The starting design, a 90-residue minibinder with two helices joined by a loop, covered an elongated surface of a Caenorhabditis trichohyalin-plectin-homology domain-containing protein. Its second helix followed a helical stretch near the target's N-terminus, where leucines, isoleucines and methionines lie among polar and charged side chains. Its first helix met residues farther along the target chain.

Target sequence: MEDHRKKQLQIEELQHDLLLQDAMTSQMEYLKGNTESQIEKHTAWHENELKRARFKREEKVNHAIWYAAELKQRLEIMERVQQKQKTEFEAIKEAGEIVFAENVNLERAIARKKDELRLAKRETEEINRKRIHVGY

Starting binder sequence: MSEVEKKIIKQKKLFKRLYKEYQEAKKLHAEMMRELAEVKAAGVDSPKQEKASEEMGKKLKKLAKLLGKIIKDLKELREITIEIIEELRS

A model of the two together, with the target as the first chain:
């Protein structure tokens, strides 16, 4: 009963981590899509450079500045989320190690109790055997 | 070694790999910011501005590849986490 509750708490903590991992994945997919869009824009700019003078170069630089600032902000958010998840993951892993150790201890305690019951049964049978043998 | 313990070890390795990949992304961003500052300082008609713009394009492609790697590793981490939950429920 208590072991089931401890496992359920660990499962619930892992389910919370799953939500955080999904959020991190969604943010990284968003950043990757934006980066791919910037690659397309930069590639088109590069291909047109030979045909056009340095027209609008500063506009493309300003766009790159905006993207770099956006990326910095997103990476800083991801750093905070990742650090929180790292801390939560280590706590869950330590809790899992504790539950595993408790399960091993319980298995040993059950085995010791079974041995105690077996020895007690054997002692009872020996006492009954002696009583019968003596003629009472 | 139990199946849960094997999966936790794999999960820990993936988290360490993700940390390194994130540090690489931060480093690449810092390099991009330095190059962008040089482009801005060089002015519109400078050959320096064209070189820095070309290098920015290369770093954008490198960043997209790194983000793809991070996404793949995050998805693997998700699958391992689900597997651990299933093992604990069994």
């Amino acid at each position: 009963m208590e072991d089931h509750r401890k496992k359920q708490l660990q499962i619930e903590e892992l389910q919370h981590d799953l939500l955080l991992q999904d959020a991190m994945t969604s943010q990284m997919e968003y950043l990757k899509g934006n980066t791919e869009s910037q690659i397309e824009k930069h590639t088109a700019w590069h291909e047109n450079e030979l045909k056009r003078a340095r027209f609008k170069r500063e506009e493309k630089v300003n766009h790159a500045i905006w993207y770099a600032a956006e990326l910095k902000q997103r990476l800083e958010i991801m750093e905070r989320v990742q650090q929180k998840q790292k801390t939560e993951f280590e706590a869950i892993k330590e809790a899992g190690e504790i539950v595993f150790a408790e399960n091993v201890n319980l298995e040993r305690a059950i085995a010791r109790k079974k041995d105690e019951l077996r020895l007690a049964k054997r002692e009872t049978e020996e006492i009954n055997r002696k009583r019968i043998h003596v003629g009472y | 070694m139990s199946e849960v313990e094997k999966k936790i070890i794999k999960q820990k390795k993936l988290f360490k790999r993700l940390y390194k990949e994130y540090q690489e992304a931060k480093k690449l961003h810092a390099e991009m910011m330095r190059e962008l500052a040089e482009v801005k300082a060089a002015g519109v008609d400078s050959p320096k501005q064209e070189k820095a713009s070309e290098e920015m394009g290369k770093k954008l492609k490198k960043l997209a590849k790194l983000l793809g790697k991070i996404i793949k590793d995050l998805k693997e981490l998700r699958e391992i986490t689900i597997e651990i939950i299933e093992e604990l429920r069994s």

All structures and binding outcomes described here came from computed predictions of the interface, and none was measured. Each candidate was made from the incumbent, the best design up to that point, and compared with it. Edits always refer to the binder, and target residues are identified as such.

## Candidate 1: E21Q+Q49E

In terms of predicted binding, E21Q+Q49E was neither a gain nor a loss relative to the incumbent. Position 21, in the first helix, had no steady contact in either form. Early in the second helix, Q49 had rested against target R57 and V61, whereas E49 only grazed target W45 and R57. The new acid formed no salt bridge with that arginine, and binder E50 lost its own.

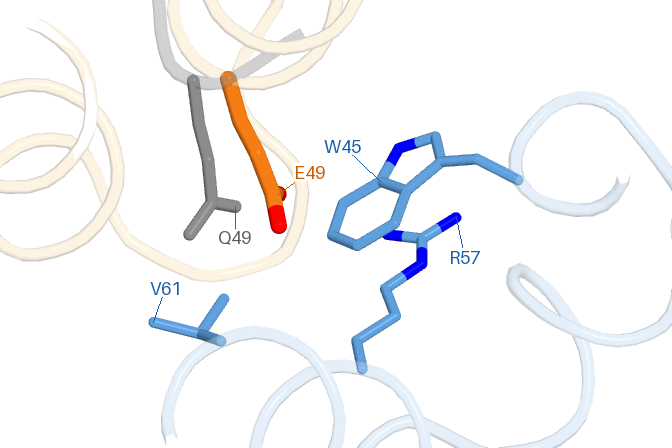
Q49E with target W45, R57 and V61, showing the old side chain in gray, the new one in orange and target residues in blue. Here and below, any dashes link polar atoms that lie close in one sampled model; the text follows the consensus of the predictions, so the two can differ.

## Candidate 2: R89E

R89E, at the end of the second helix, had a neutral influence on modelled binding. Glutamate lay against target I11 just as arginine had. A nonpolar partner is largely indifferent to the sign of a charge, which may explain why the reversal was tolerated.

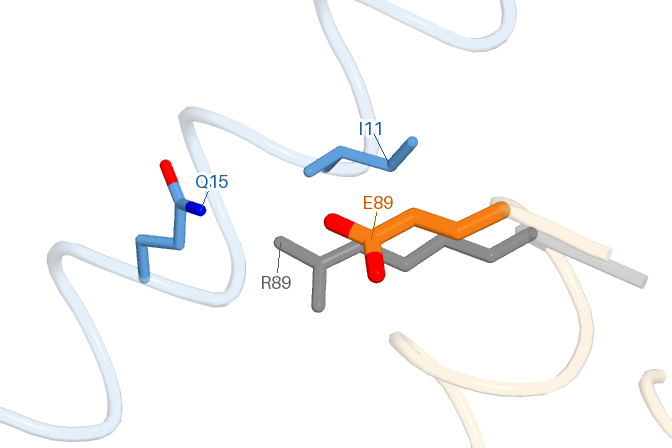
R89E beside target I11 and Q15.

## Candidate 3: K61E+R89E

When K61E+R89E was introduced, binding was expected to stay about the same. In the second helix, E61 kept the lysine's contact with target I39, presumably through its methylene groups. This time E89 only brushed target I11 and Q15, suggesting that a close fit there mattered little.

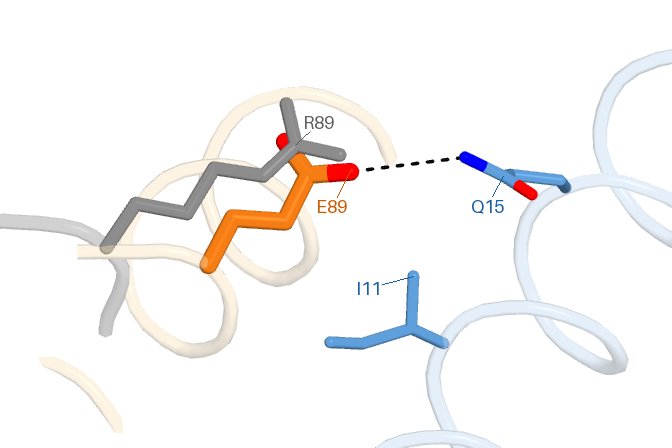
R89E, from the paired edit, near target I11 and Q15.

## Candidate 4: Y19K+K75E

Y19K+K75E was computed to be neither an advance nor a setback. The first helix lost the marginal contact of Y19 with target Q82. In the second, K75 had lain against target T25 and formed a salt bridge with target E29, while E75 held neither. An acid is a poor partner for glutamate, yet the lost bridge carried no evident net cost.

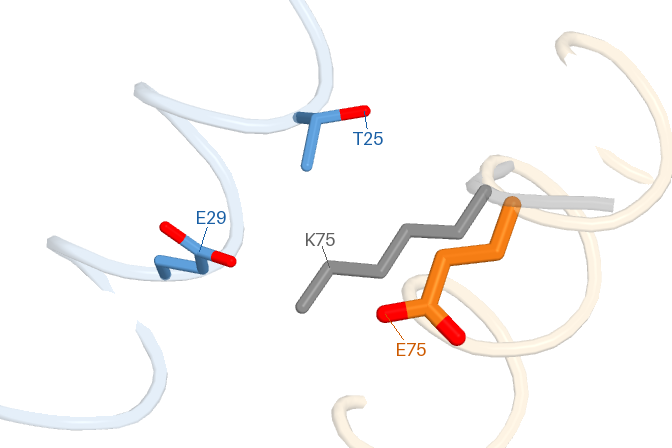
K75E with target T25 and E29.

## Candidate 5: K12M

K12M, in the binding face of the first helix, left predicted binding essentially unchanged. Methionine kept the lysine's contact with target F89 and also reached target K93. Although it suits an aromatic neighbor, binder H29 and S53 lost contacts elsewhere, possibly offsetting any benefit.

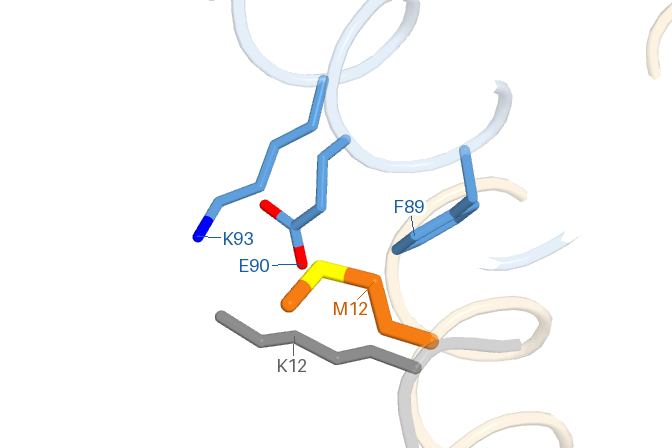
K12M among target F89, E90 and K93.

## Candidate 6: F15T+L77H

With F15T+L77H introduced, modelled binding stayed about level. The ring of F15 had leaned on target Q85 and K86, and the smaller threonine found no steady partner. In the second helix, H77 preserved the leucine's contact with target Q21 and added a hydrogen bond to its amide-bearing neighbor. The two effects may have cancelled, or both may have been minor.

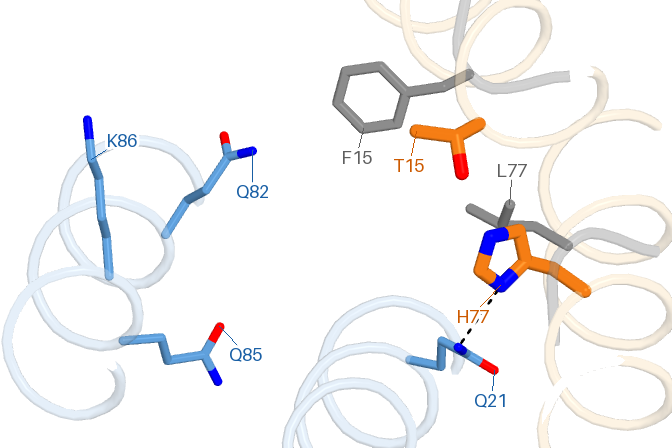
F15T and L77H with target Q21, Q82, Q85 and K86.

## Candidate 7: G57T+L63N

For predicted binding, G57T+L63N was no better and no worse than the incumbent. Both positions lie in the second helix. The backbone hydrogen bond from G57 to target H42 gave way to a glancing contact, and N63 merely skimmed target T35 where leucine had met target L71. Neither original interaction appeared essential.

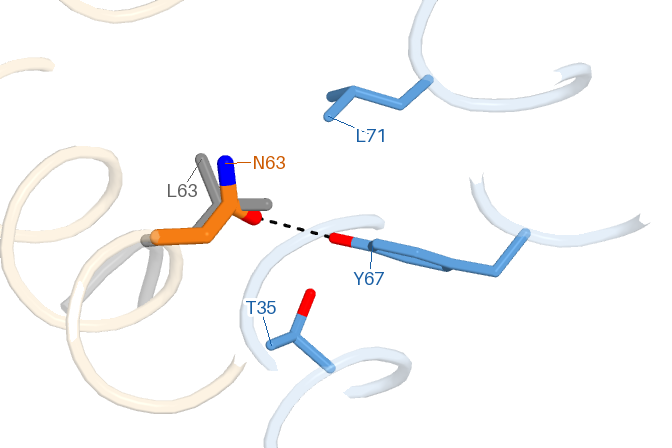
L63N with target T35, Y67 and L71.

## Candidate 8: I82M+R89Y

I82M+R89Y, late in the second helix, had no clear influence on computed binding. M82 took over the isoleucine's contact with target L18, and Y89 the arginine's with target I11. Both suit nonpolar partners, but neither reached a new one.

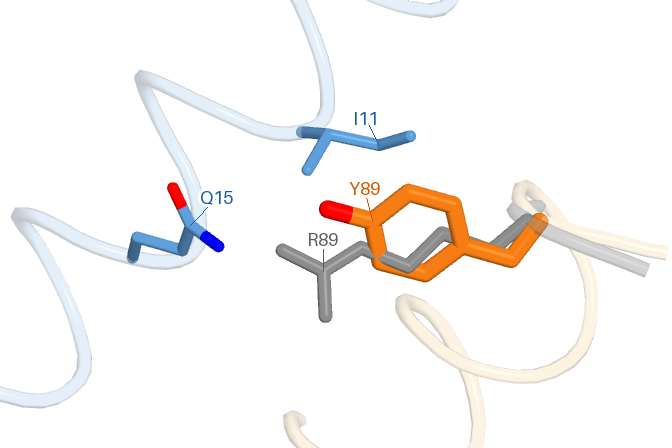
R89Y beside target I11 and Q15.

## Candidate 9: I85M

Introducing I85M was predicted to leave binding much as it was. Methionine occupied the same patch of target L14, Q15 and L18 as isoleucine. This second-helix site seemed to accept a flexible hydrophobic chain as readily as a branched one.

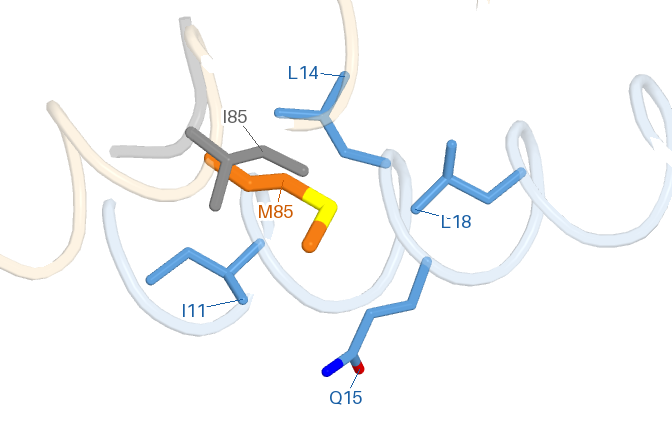
I85M among target I11, L14, Q15 and L18.

## Candidate 10: K26R+L63I

In modelled binding, K26R+L63I was on a par with the incumbent. In the first helix, R26 retained the salt bridge to target E79 and lay more closely against it, while I63 replaced leucine against target L71. Both edits conserved the existing chemistry, which probably explains the similar result.

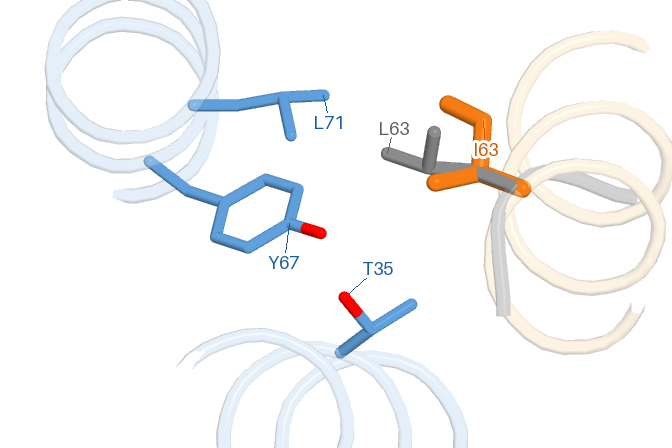
L63I with target T35, Y67 and L71.

## Candidate 11: D45E+L60K

D45E+L60K was predicted to have a neutral effect on binding. In the loop, E45 gave up the aspartate's contact with target R54. In the second helix, L60 had nestled among target Q38, I39, H42 and Y67, but lysine kept only Y67. The contacts did not explain why this loss cost so little.

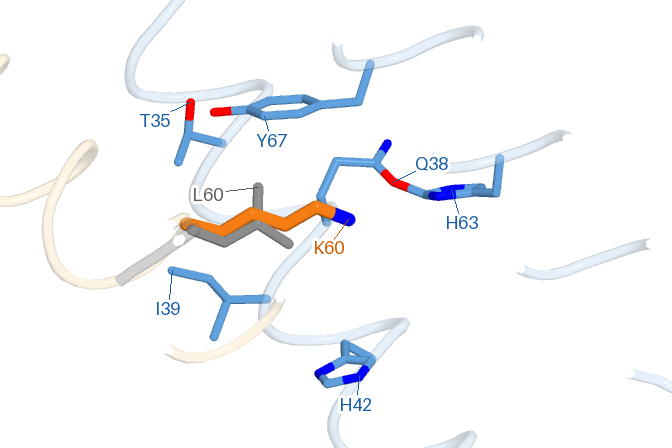
L60K with target T35, Q38, I39, H42, H63 and Y67.

## Candidate 12: E5D+K65E

Once E5D+K65E was introduced, binding was predicted to improve, and this candidate became the incumbent. Neither position 5 in the first helix nor position 65 in the second had a steady target contact before or after. Binder L74 gained target T25, while binder Q11 and F15 lost their contacts with target Q85, K86 and F89. The added negative charge may have acted indirectly, but the contacts did not account for the gain, and neither edit was tested alone.

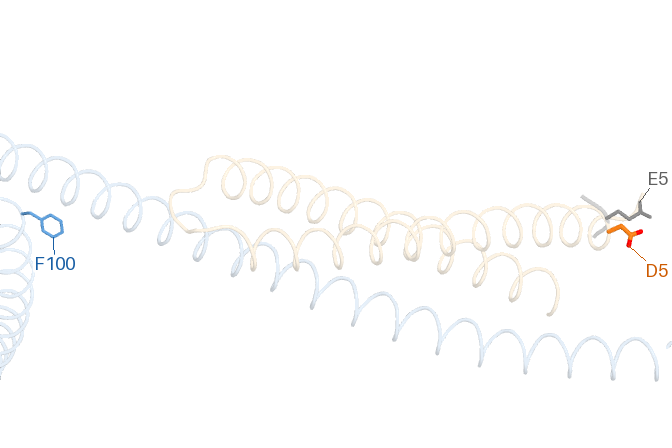
E5D shown with target F100.

## Candidate 13: D45G+E50K

In predicted binding, D45G+E50K neither surpassed nor trailed the new incumbent. There, D45 only skirted target A53, K56 and R57, and E50 did the same at target L50 and R57. Glycine kept a faint contact with R57 and lysine had no steady one, so these side chains in and near the loop probably had little to lose.

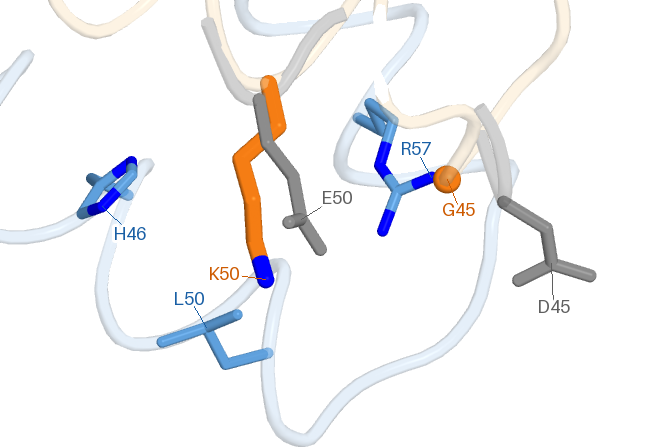
D45G and E50K with target H46, L50 and R57, the old binder superimposed on the new pose.

## Candidate 14: A64E+I70V

A64E+I70V, in the binding face of the second helix, favored predicted binding and was carried forward. A64 had hardly reached target K32, T35 and I39. The longer glutamate settled against target K32, E36 and I39 and formed a salt bridge with K32, although it also approached the like charge of E36. V70 retained the isoleucine's contact with target M28, and the backbone-mediated hydrogen bond between binder R78 and target Q21 was new. Filling the space at position 64 was a plausible cause, but the pairing prevented assigning credit.

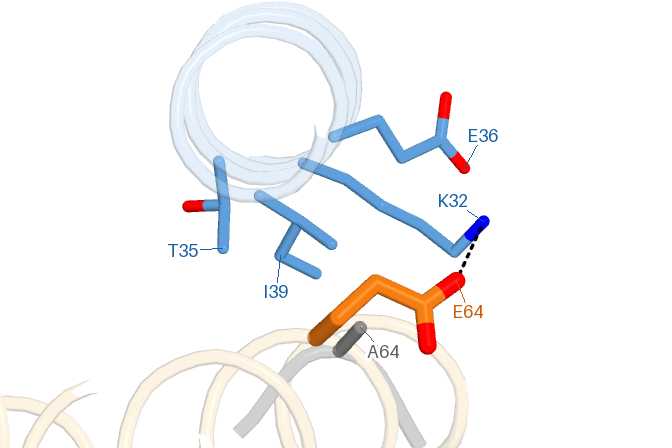
A64E among target K32, T35, E36 and I39.

## Candidate 15: L60I+L63M

With L60I+L63M introduced, binding was predicted to weaken sharply, and the incumbent stood. L60 had lain against target Q38, I39 and H42, and L63 against target T35. The variant could not be placed reliably on the target, so its contacts were unknown. Both positions had tolerated polar replacements in the starting design, which argues against a strict need for leucine. This particular combination of shapes may have fitted poorly.

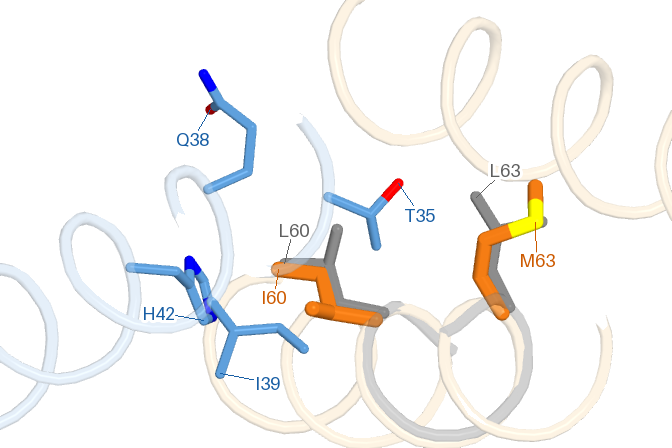
L60I and L63M with target T35, Q38, I39 and H42, the variant superimposed on the earlier design's pose.

## Candidate 16: E64Y

In terms of computed binding, E64Y was neither a step forward nor a step back. Tyrosine covered target K32, E36 and I39 and added T35, shedding both the salt bridge and the nearby like charge. This suggested that reaching the surface mattered more at position 64 than carrying a negative charge.

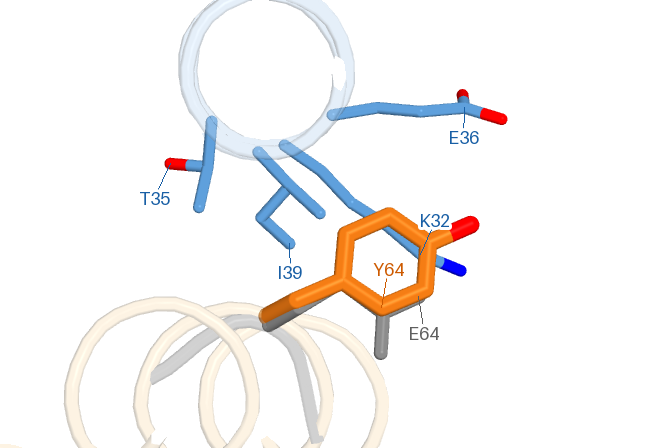
E64Y among target K32, T35, E36 and I39.

## Candidate 17: L60D+L88Q

L60D+L88Q had little net influence on modelled binding, although the pose shifted. D60 kept only target I39 of the leucine's partners. Near the end of the second helix, Q88 stayed against target I11 and turned the leucine's contact with target Q10 into a hydrogen bond. Binder S53 lost hydrogen bonds to target H42 and H46, while the first helix gained contacts with target D17 and M24, perhaps in compensation.

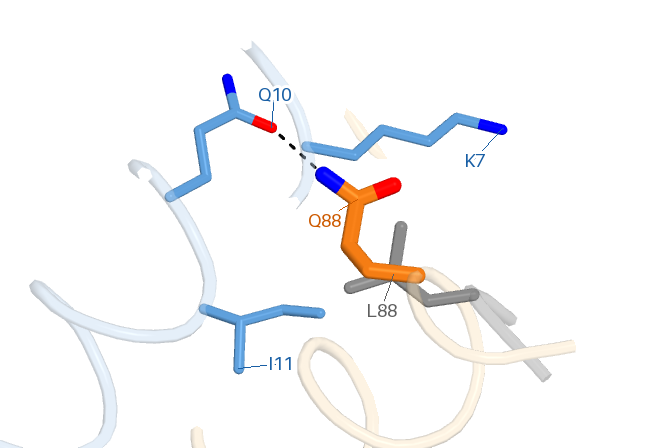
L88Q with target K7, Q10 and I11, the old binder superimposed on the new pose.

## Candidate 18: K26V

When K26V was introduced, binding was predicted to improve greatly, making this the incumbent. K26 no longer had a steady contact in the preceding incumbent, and valine itself only brushed target Q27, M28 and L31. The larger change lay elsewhere in the first helix: D5 gained a salt bridge with target K6 and a hydrogen bond to target Q10, which binder I8 also met. Replacing a long cation with a small nonpolar group may have let this helix settle against the target's N-terminal stretch. That reading was consistent with the neutral result of the candidate containing K26R.

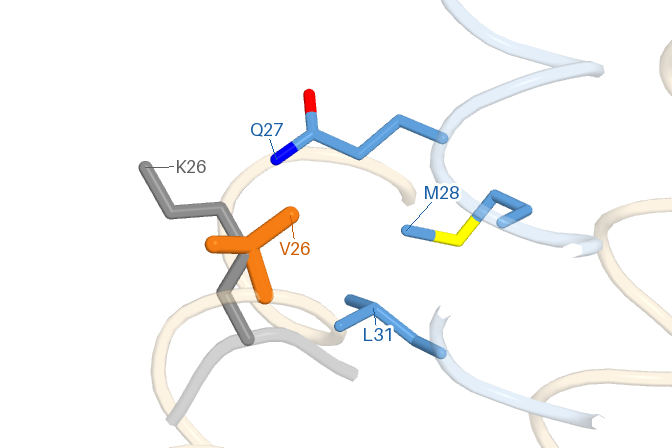
K26V with target Q27, M28 and L31, the old binder superimposed on the new pose.

## The resulting interface

The best design overall carried E5D+K26V+A64E+K65E+I70V. Its predicted binding was far better than that of the starting design, and its interface was modelled with confidence.

Final binder sequence: MSEVDKKIIKQKKLFKRLYKEYQEAVKLHAEMMRELAEVKAAGVDSPKQEKASEEMGKKLKKLEELLGKVIKDLKELREITIEIIEELRS

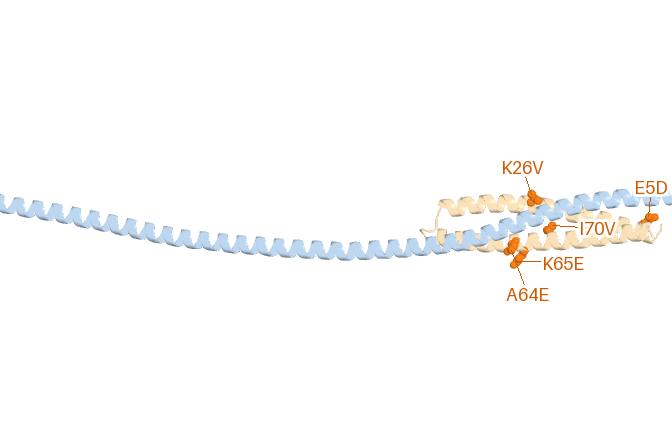
The final complex, with the target in pale blue, the binder in pale orange and side chains that differ from the start as orange spheres.

The predictions favored laying both binder helices along the target's N-terminal helical surface, from about K6 to L50. Nonpolar side chains carried much of this interface. In the second helix, L67, V70, I71 and L74 covered the patch around target M24, M28 and L31, while T81, I82, I84 and I85 covered target L14 and L18. In the first, the aromatic F15, Y19 and Y22 gathered around target M24. Polar partners lined this strip, with binder D5 at target K6, K12 at target E13 and D17, S53 at target H42 and H46, K75 at target E29, and R78 at target D22. Many of these positions were never varied, so their preferences remain inferred from the model.

Among the edited positions, the predictions most clearly favored a small nonpolar residue over lysine at 26. They were also consistent with a side chain at 64 long enough to reach target K32 and I39, whether glutamate or tyrosine, and with keeping D5 and E65 together. The loop and position 89 tolerated varied chemistry, and extra local contacts often brought no predicted gain. The one change they plainly advised against was isoleucine at 60 combined with methionine at 63.